Substitutions in a minibinder against a helix-turn-helix transcriptional regulator

The target is a helix-turn-helix transcriptional regulator.

Target sequence: MDAAVRAIALDRRRDILSLVATQELSAGAIAAHFDVTRPAISQHLSVLKDAGLVAERREGTRRLYSARPQGLAQLRAFLETFWDARLRRLQRAAEASERSTRHAIRRNRCRRPRDQDQRKT

Starting binder: ESDEERLEKLERKKREVTRLFRRYIRRRRRRGGGGSDDDRLVVLIFLYILEILEILLSLEKILIKVERREEREERERRRRRRQ

A model of the two together, with the target as the first chain:
């Protein structure tokens, strides 16, 4: 799964996935669409294929690429779980910061001009 | 669940994270604190989560396209069997 996350972190690879979501295309056709070199596209397709996000099919002497639905769905499920856990951590940190602010305000009201804080200099 | 509803769920989550981020930044300004290592880490985590949500939105759009293609192909297979 780490390979799949790294694979889609780059905008170009997401654009390639969007293009081959509706059709099968050769590396040459994809390269022509984005006006970039075929070796650059072939490298992206290799990364996507190794990550399980595209399928390769041989048709005669040509290789055709398409989006692989099962791989994309697995990646989606993983990212949803991952970001939910991160969001909960962020919410707790934000709430803890609010409690600290409230506590500091109460202390300042009770402790007028004391030399406990370096910021007074 | 419609394609629009799937995308709106992710957009709603993005708005919620943005709201939490703005609230956090506003409260840090009131304390006069900012620029601490802890504050910088929290900001970076917010930006990281927003980036993940953008990737999830993009992925959902791609999945919708794939699903529509598969539905179209199934309809064509059924139509050919009738002939």
């Amino acid at each position: 799964m780490d390979a799949a996350v790294r694979a889609i972190a780059l905008d170009r690879r997401r654009d390639i996935l969007s293009l081959v979501a509706t059709q099968e295309l050769s590396a040459g056709a994809i390269a022509a669409h984005f006006d970039v070199t075929r070796p650059a596209i072939s490298q992206h397709l290799s990364v996507l294929k190794d990550a399980g996000l595209v399928a390769e099919r041989r048709e005669g002497t040509r290789r055709l690429y398409s989006a692989r639905p099962q791989g994309l769905a697995q990646l989606r499920a993983f990212l949803e779980t991952f970001w939910d856990a991160r969001l909960r951590r962020l919410q707790r940190a934000a709430e803890a910061s609010e409690r600290s602010t409230r506590h500091a305000i109460r202390r300042n009201r009770c402790r007028r001009p004391r030399d406990q804080d370096q910021r007074k200099t | 669940e419609s394609d629009e509803e799937r995308l709106e769920k992710l957009e709603r989550k993005k708005r919620e994270v943005t709201r939490l981020f703005r609230r956090y930044i506003r409260r840090r300004r009131r304390r006069g604190g900012g620029g601490s290592d802890d504050d910088r880490l929290v900001v970076l985590i917010f930006l990281y989560i927003l980036e993940i949500l953008e990737i999830l939105l993009s992925l959902e759009k791609i999945l919708i396209k794939v699903e529509r293609r598969e539905e179209r192909e199934e309809r064509e297979r059924r139509r050919r069997r009738r002939q």

All complexes are modelled, and every effect on binding is computed from those models rather than measured.

1. The binder takes arginine in place of Tyr24, serine in place of Ile55 and glutamine in place of Leu56, and ranks lower than the starting baseline. Ser55 still meets target Ile8, but Gln56 keeps only target Leu79, losing Arg76, Glu80 and Trp83. Reduced hydrophobic coverage is a plausible cause.

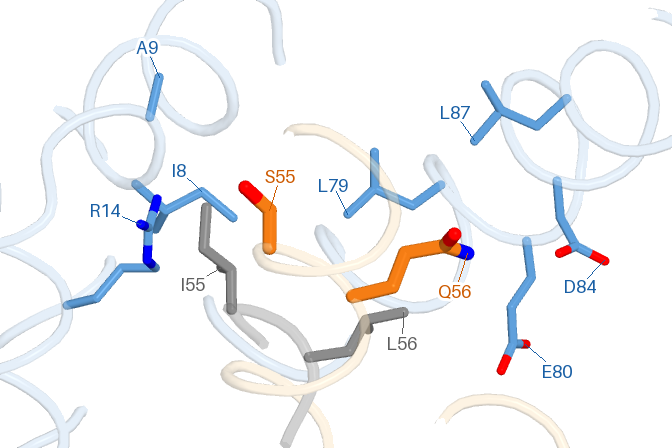
Glutamine in place of Leu56 and serine in place of Ile55 near target Ile8 and Leu79, with old side chains gray, new ones orange and target residues blue. Only one of the repeated predictions is pictured each time, with dashes for its possible hydrogen bonds; the text follows the consensus of the predictions, so the two can differ.

2. Tryptophan in place of Phe46, arginine in place of Leu56 and tryptophan in place of Ile62 are predicted to be tolerated. In a shifted pose, Trp62 adds target Ile8, Arg14 and Leu72, while Arg56 trades most of its packing for a salt bridge to target Asp84. Gains and losses may cancel, and the baseline stays.

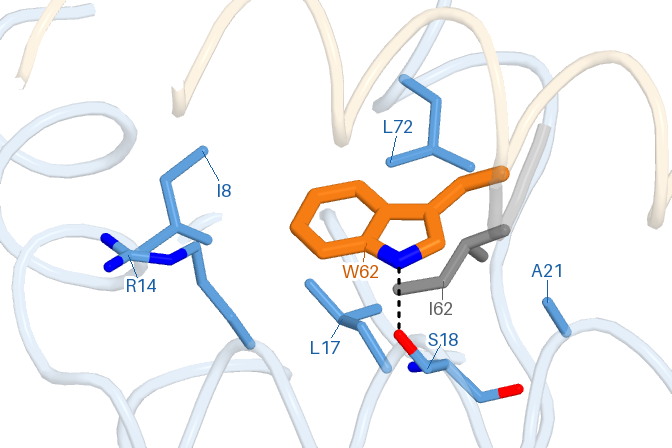
Tryptophan in place of Ile62, beside target Arg14, Leu17 and Ser18.

3. With lysine in place of Ile52 and tryptophan in place of Leu59, predicted affinity is far lower. No reliable binding pose emerges. The original residues touch target Phe82 and Leu72/Leu75 respectively, nonpolar surfaces that may accommodate charge or bulk poorly.

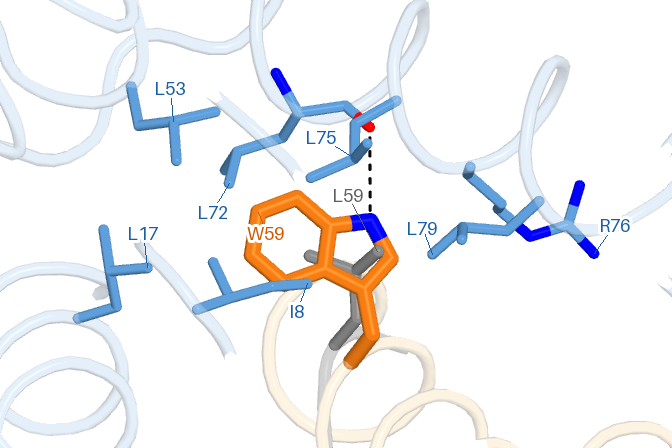
Tryptophan in place of Leu59, with target Leu72, Leu75 and Leu79.

4. Glutamate in place of Tyr24 and lysine in place of Leu56 leave the ranking about level. The pose shifts, and Lys56, like arginine earlier, keeps target Leu79 and pairs with Asp84, perhaps offsetting lost packing. Glu24 approaches the like-charged target Glu98. Neither substitution is kept.

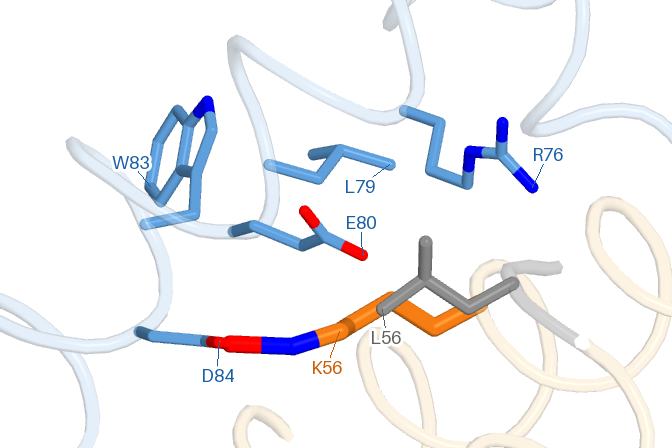
Lysine in place of Leu56, near target Leu79 and Asp84.

5. A variant with glutamate in place of Asp3, leucine in place of Val17 and glutamate in place of Tyr48 ranks higher and becomes the baseline. Position 48 exchanges packing against target Phe82 for a salt bridge to Arg86, Glu3 pairs with target Arg76, and position 17 loses target Leu87. Matching the target's arginines with acids may explain the gain.

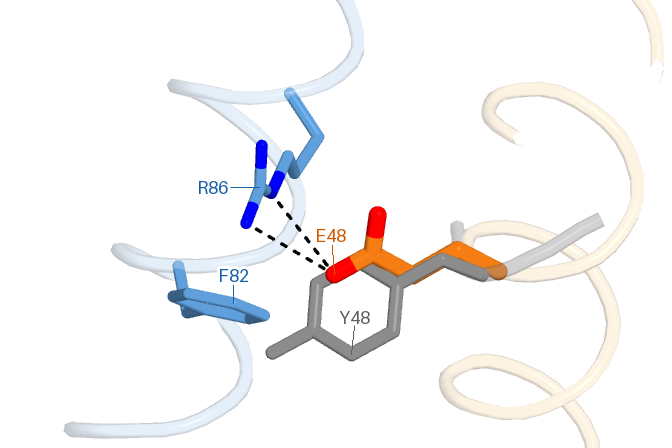
Glutamate in place of Tyr48, beside target Phe82 and Arg86.

6. Arginine in place of Asp38 and methionine in place of Leu56 are predicted to be tolerated, leaving the baseline unchanged. Arg38 gains target Ala96 and Ser97. Met56 keeps target Leu79 and Glu80 and swaps Arg76 for Trp83, apparently serving much as leucine does.

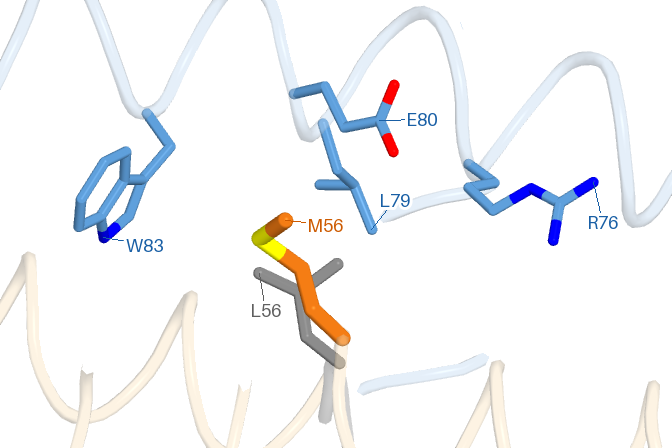
Methionine in place of Leu56, near target Leu79, Glu80 and Trp83.

7. Phenylalanine in place of Leu53, tryptophan in place of Ile55 and isoleucine in place of Leu59 are predicted to boost binding, and all carry forward. Where Ile55 touched only target Ile8, the broad indole also covers Val5, Ala9, Arg14 and Leu79. Phe53 keeps target Trp83, and Ile59 keeps target Leu72, Leu75 and Arg76. Trp55 seems the likeliest contributor, though no variant isolates it.

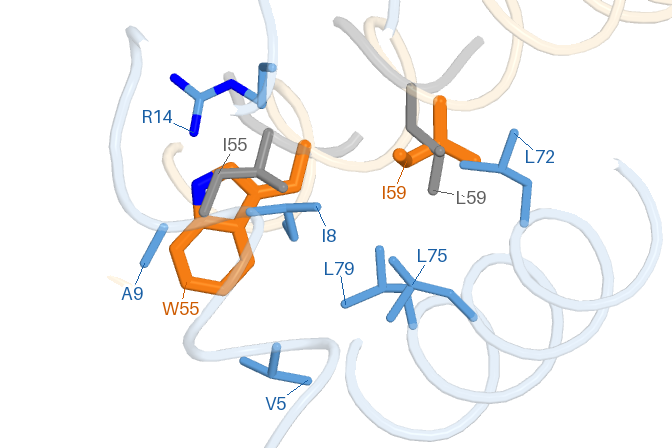
Isoleucine in place of Leu59 and tryptophan in place of Ile55, with target Val5, Ile8, Leu72 and Leu79.

8. Tyrosine in place of Glu16, methionine in place of Leu56 and tyrosine in place of Glu60 rank lower together. Met56 preserves leucine's contacts, and Tyr16 finds no stable partner. Tyr60 lies against target Arg76 and hydrogen-bonds to Glu80, which may not repay the lost salt bridge to Arg76.

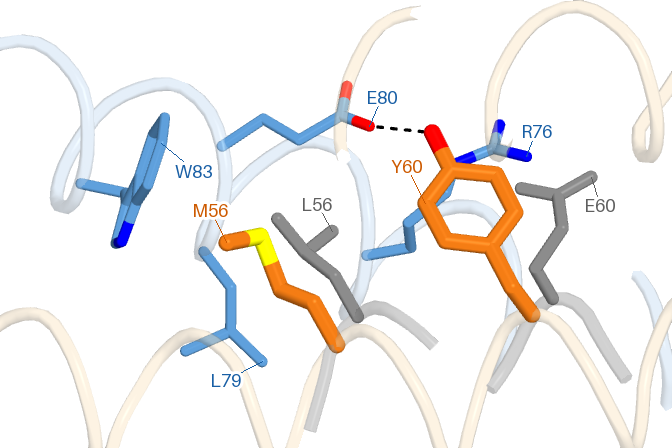
Methionine in place of Leu56 and tyrosine in place of Glu60, near target Arg76 and Glu80.

9. Phenylalanine in place of Ile49 and glycine in place of Phe53 are predicted to diminish binding. Phe49 holds target Trp83 and Arg86 but loses Leu87 and Leu90, while Gly53 only grazes target Trp83. Thinner packing is a likely cause, and glycine may also destabilize the helix.

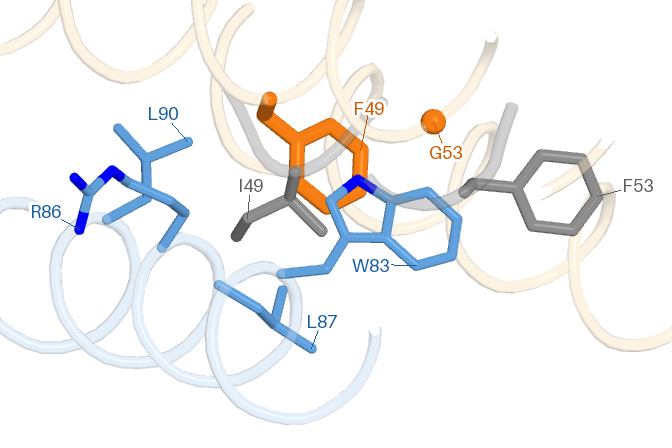
Phenylalanine in place of Ile49 and glycine in place of Phe53, with target Trp83, Leu87 and Leu90.

10. With glutamine in place of Arg28, alanine in place of Asp38 and tyrosine in place of Ile52, predicted affinity is lower. Positions 28 and 38 keep their contacts. Tyr52 retains target Phe82 but gives up Trp83 and Arg86, and binder Trp55 and Leu56 also lose some packing, suggesting that the ring fits poorly.

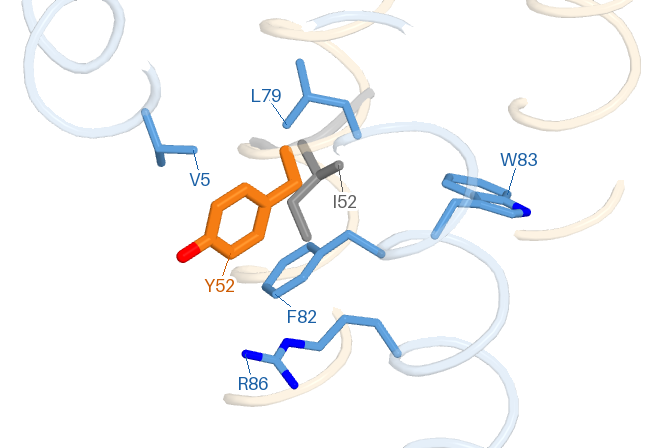
Tyrosine in place of Ile52, beside target Phe82, Trp83 and Arg86.

11. Tyrosine in place of Leu41, tyrosine in place of Leu56 and methionine in place of Ile59 are predicted to be damaging. Tyr41 still meets target Ala93, but Tyr56 exchanges target Trp83 for Arg76. Met59 reaches target Ile8 and Leu79 as binder Trp55 loses Leu79, possibly through crowding.

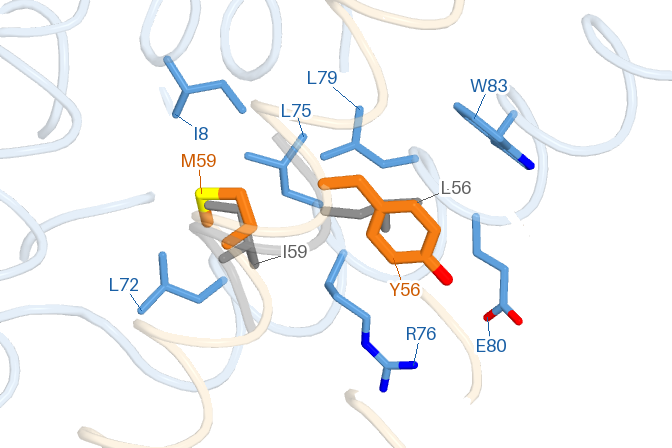
Methionine in place of Ile59 and tyrosine in place of Leu56, near target Ile8, Leu79 and Trp83.

12. The variant with glutamate in place of Tyr24, phenylalanine in place of Asp38 and phenylalanine in place of Leu63 ranks far lower. The binder docks differently: positions 24 and 38 release target Ser97, while Phe63 leaves target Arg76 and gains Ala21 and Ala67. Changes at either end of the interface could be responsible.

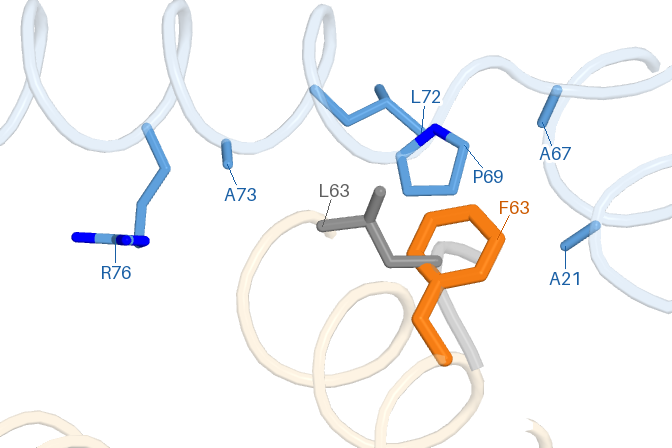
Phenylalanine in place of Leu63, with target Ala21, Pro69 and Leu72.

13. Alanine in place of Gly33, lysine in place of Leu41 and leucine in place of Ile52 rank about level with the baseline, which stays. Loop position 33 remains without a steady partner, and Lys41 loses target Ala93. Leu52 keeps target Phe82 and Trp83, consistent with a conservative aliphatic exchange.

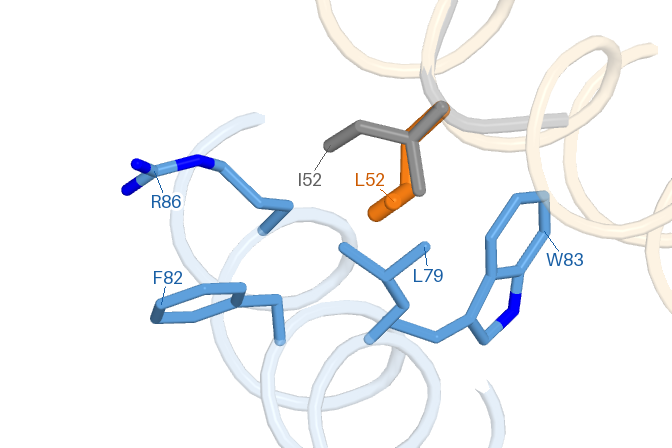
Leucine in place of Ile52, beside target Leu79, Phe82 and Trp83.

14. Aspartate in place of Lys13, leucine in place of Arg28 and serine in place of Ile59 are predicted to diminish binding sharply. Asp13 still engages target Trp83, but Leu28 loses the hydrogen bond to target Thr101. Small, polar Ser59 no longer reaches target Leu72 and Leu75, probably leaving that hydrophobic patch unfilled.

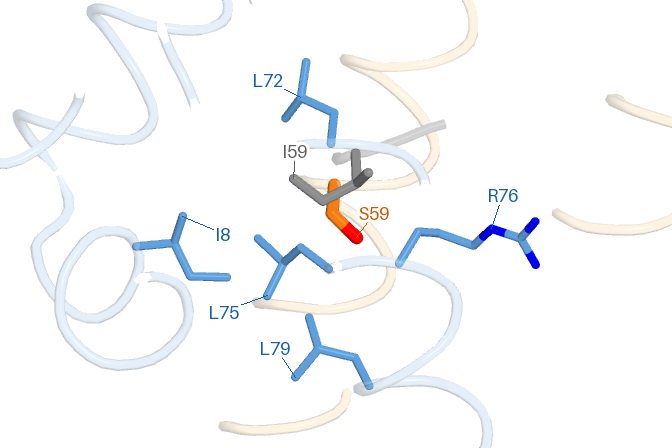
Serine in place of Ile59, near target Leu72 and Leu75.

15. Histidine in place of Tyr24 and leucine in place of Ile49 are predicted to be advantageous and join the baseline. His24 keeps target Ala94 but loses Ser97; Leu49 keeps target Trp83, Arg86 and Leu87 but loses Leu90. These contacts do not explain the gain, though a hydrogen bond gained between binder Arg31 and target Thr101 may help.

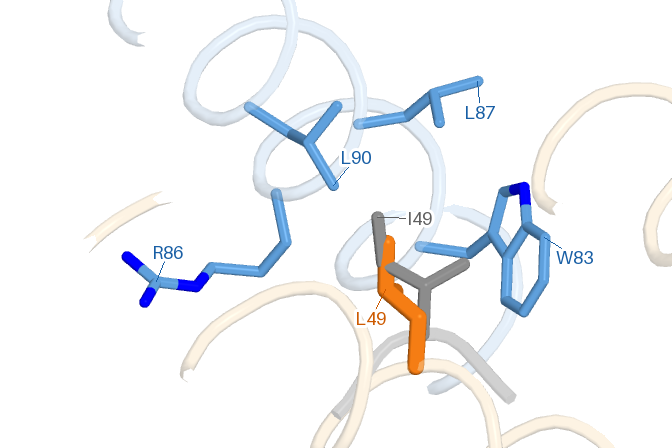
Leucine in place of Ile49, with target Trp83, Arg86 and Leu87.

16. With leucine in place of Lys13, serine in place of Glu16 and asparagine in place of Ile62, the variant ranks far lower. In a different pose, position 13 moves from target Trp83 to Gln91, and position 62 from target Leu17 and Ser18 to Thr22. A polar amide may be a poor partner for that leucine.

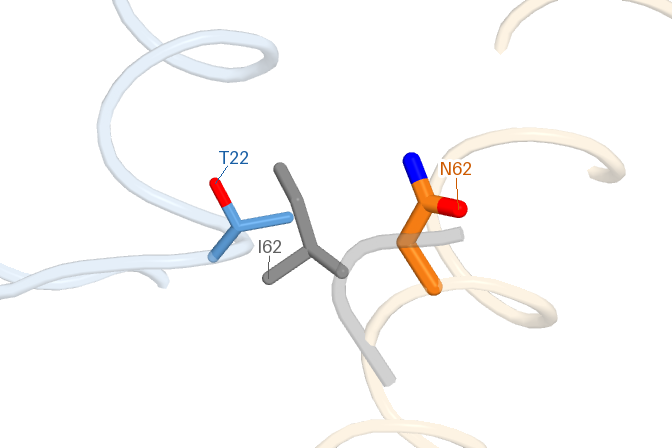
Asparagine in place of Ile62 near target Thr22, with the old binder superimposed on the new pose.

17. Alanine in place of Arg6, alanine in place of Leu49 and leucine in place of Val66 give lower predicted affinity. Ala6 removes a like charge near target Arg76, and Leu66 adds target Ala67. Short Ala49, however, loses target Arg86 and Leu87, which may outweigh both.

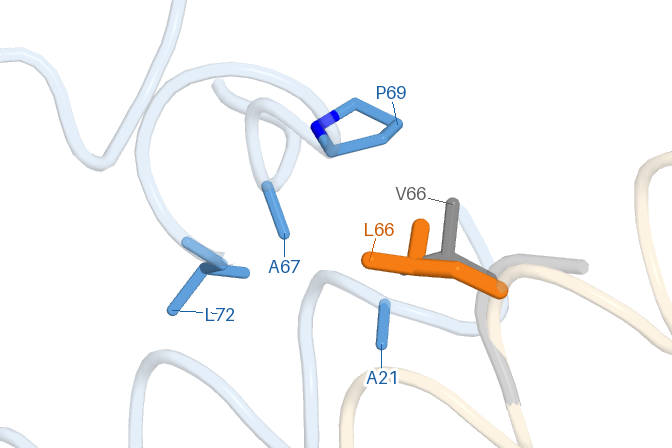
Leucine in place of Val66, beside target Ala21, Ala67 and Pro69.

18. Methionine in place of Arg31, alanine in place of Val66 and arginine in place of Glu70 are predicted to be severely damaging. The pose shifts, and none of the new residues holds a contact. Likely costs are Arg31's polar links to target Ser97, Glu98 and Thr101, and Val66's fit against target Ala21 and Pro69.

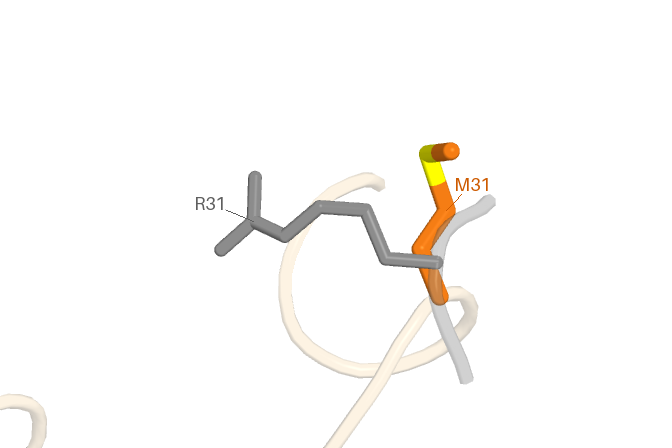
Methionine in place of Arg31, with the old binder superimposed on the new pose and no target residue near enough to draw.

19. Leucine in place of Glu16 and lysine in place of Ile59 rank far lower. The complex cannot be modelled with confidence. Glu16 only brushed the target, so the likelier problem is a charge facing target Leu72 and Leu75.

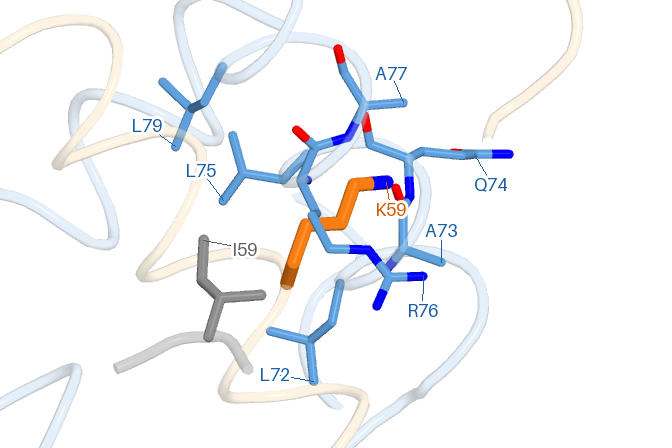
Lysine in place of Ile59, superimposed on the earlier pose beside target Leu72, Leu75 and Arg76.

The best design is variant 15, which ranks far higher than the start and has a confidently predicted interface. It carries Glu3, Leu17, His24, Glu48, Leu49, Phe53, Trp55 and Ile59.

Final binder: ESEEERLEKLERKKRELTRLFRRHIRRRRRRGGGGSDDDRLVVLIFLELLEIFEWLLSIEKILIKVERREEREERERRRRRRQ

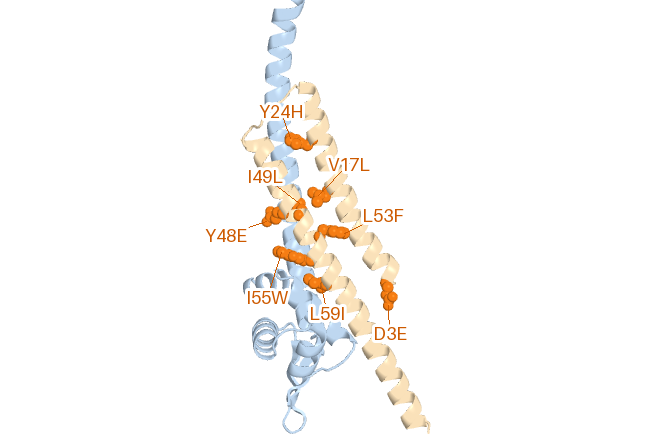
The final complex, with the target pale blue, the binder pale orange and side chains that differ from the start as orange spheres.

The predictions favor a hydrophobic face along the binder's second helix, although each preference is inferred from combined substitutions. Medium aliphatic side chains suit positions 49 and 52, around target Phe82, Trp83 and Leu87, and position 59, against target Leu72 and Leu75. Phenylalanine fits at 53, and tryptophan at 55 spreads across the surface around target Ile8. Nonpolar residues at 62, 63 and 66 extend this face toward target Leu17, Ala21 and Pro69. Position 56 is more permissive, accepting leucine, methionine or a long basic side chain that reaches target Asp84.

Around that core, the models favor glutamates at 48 and 60, opposite target Arg86 and Arg76, and arginine at 31, beside target Ser97, Glu98 and Thr101. They argue against polar, charged or bulky residues at 59, lysine at 52, asparagine at 62, aromatic rings at 49, 52 or 63, and very small side chains at 49, 53, 55 or 66.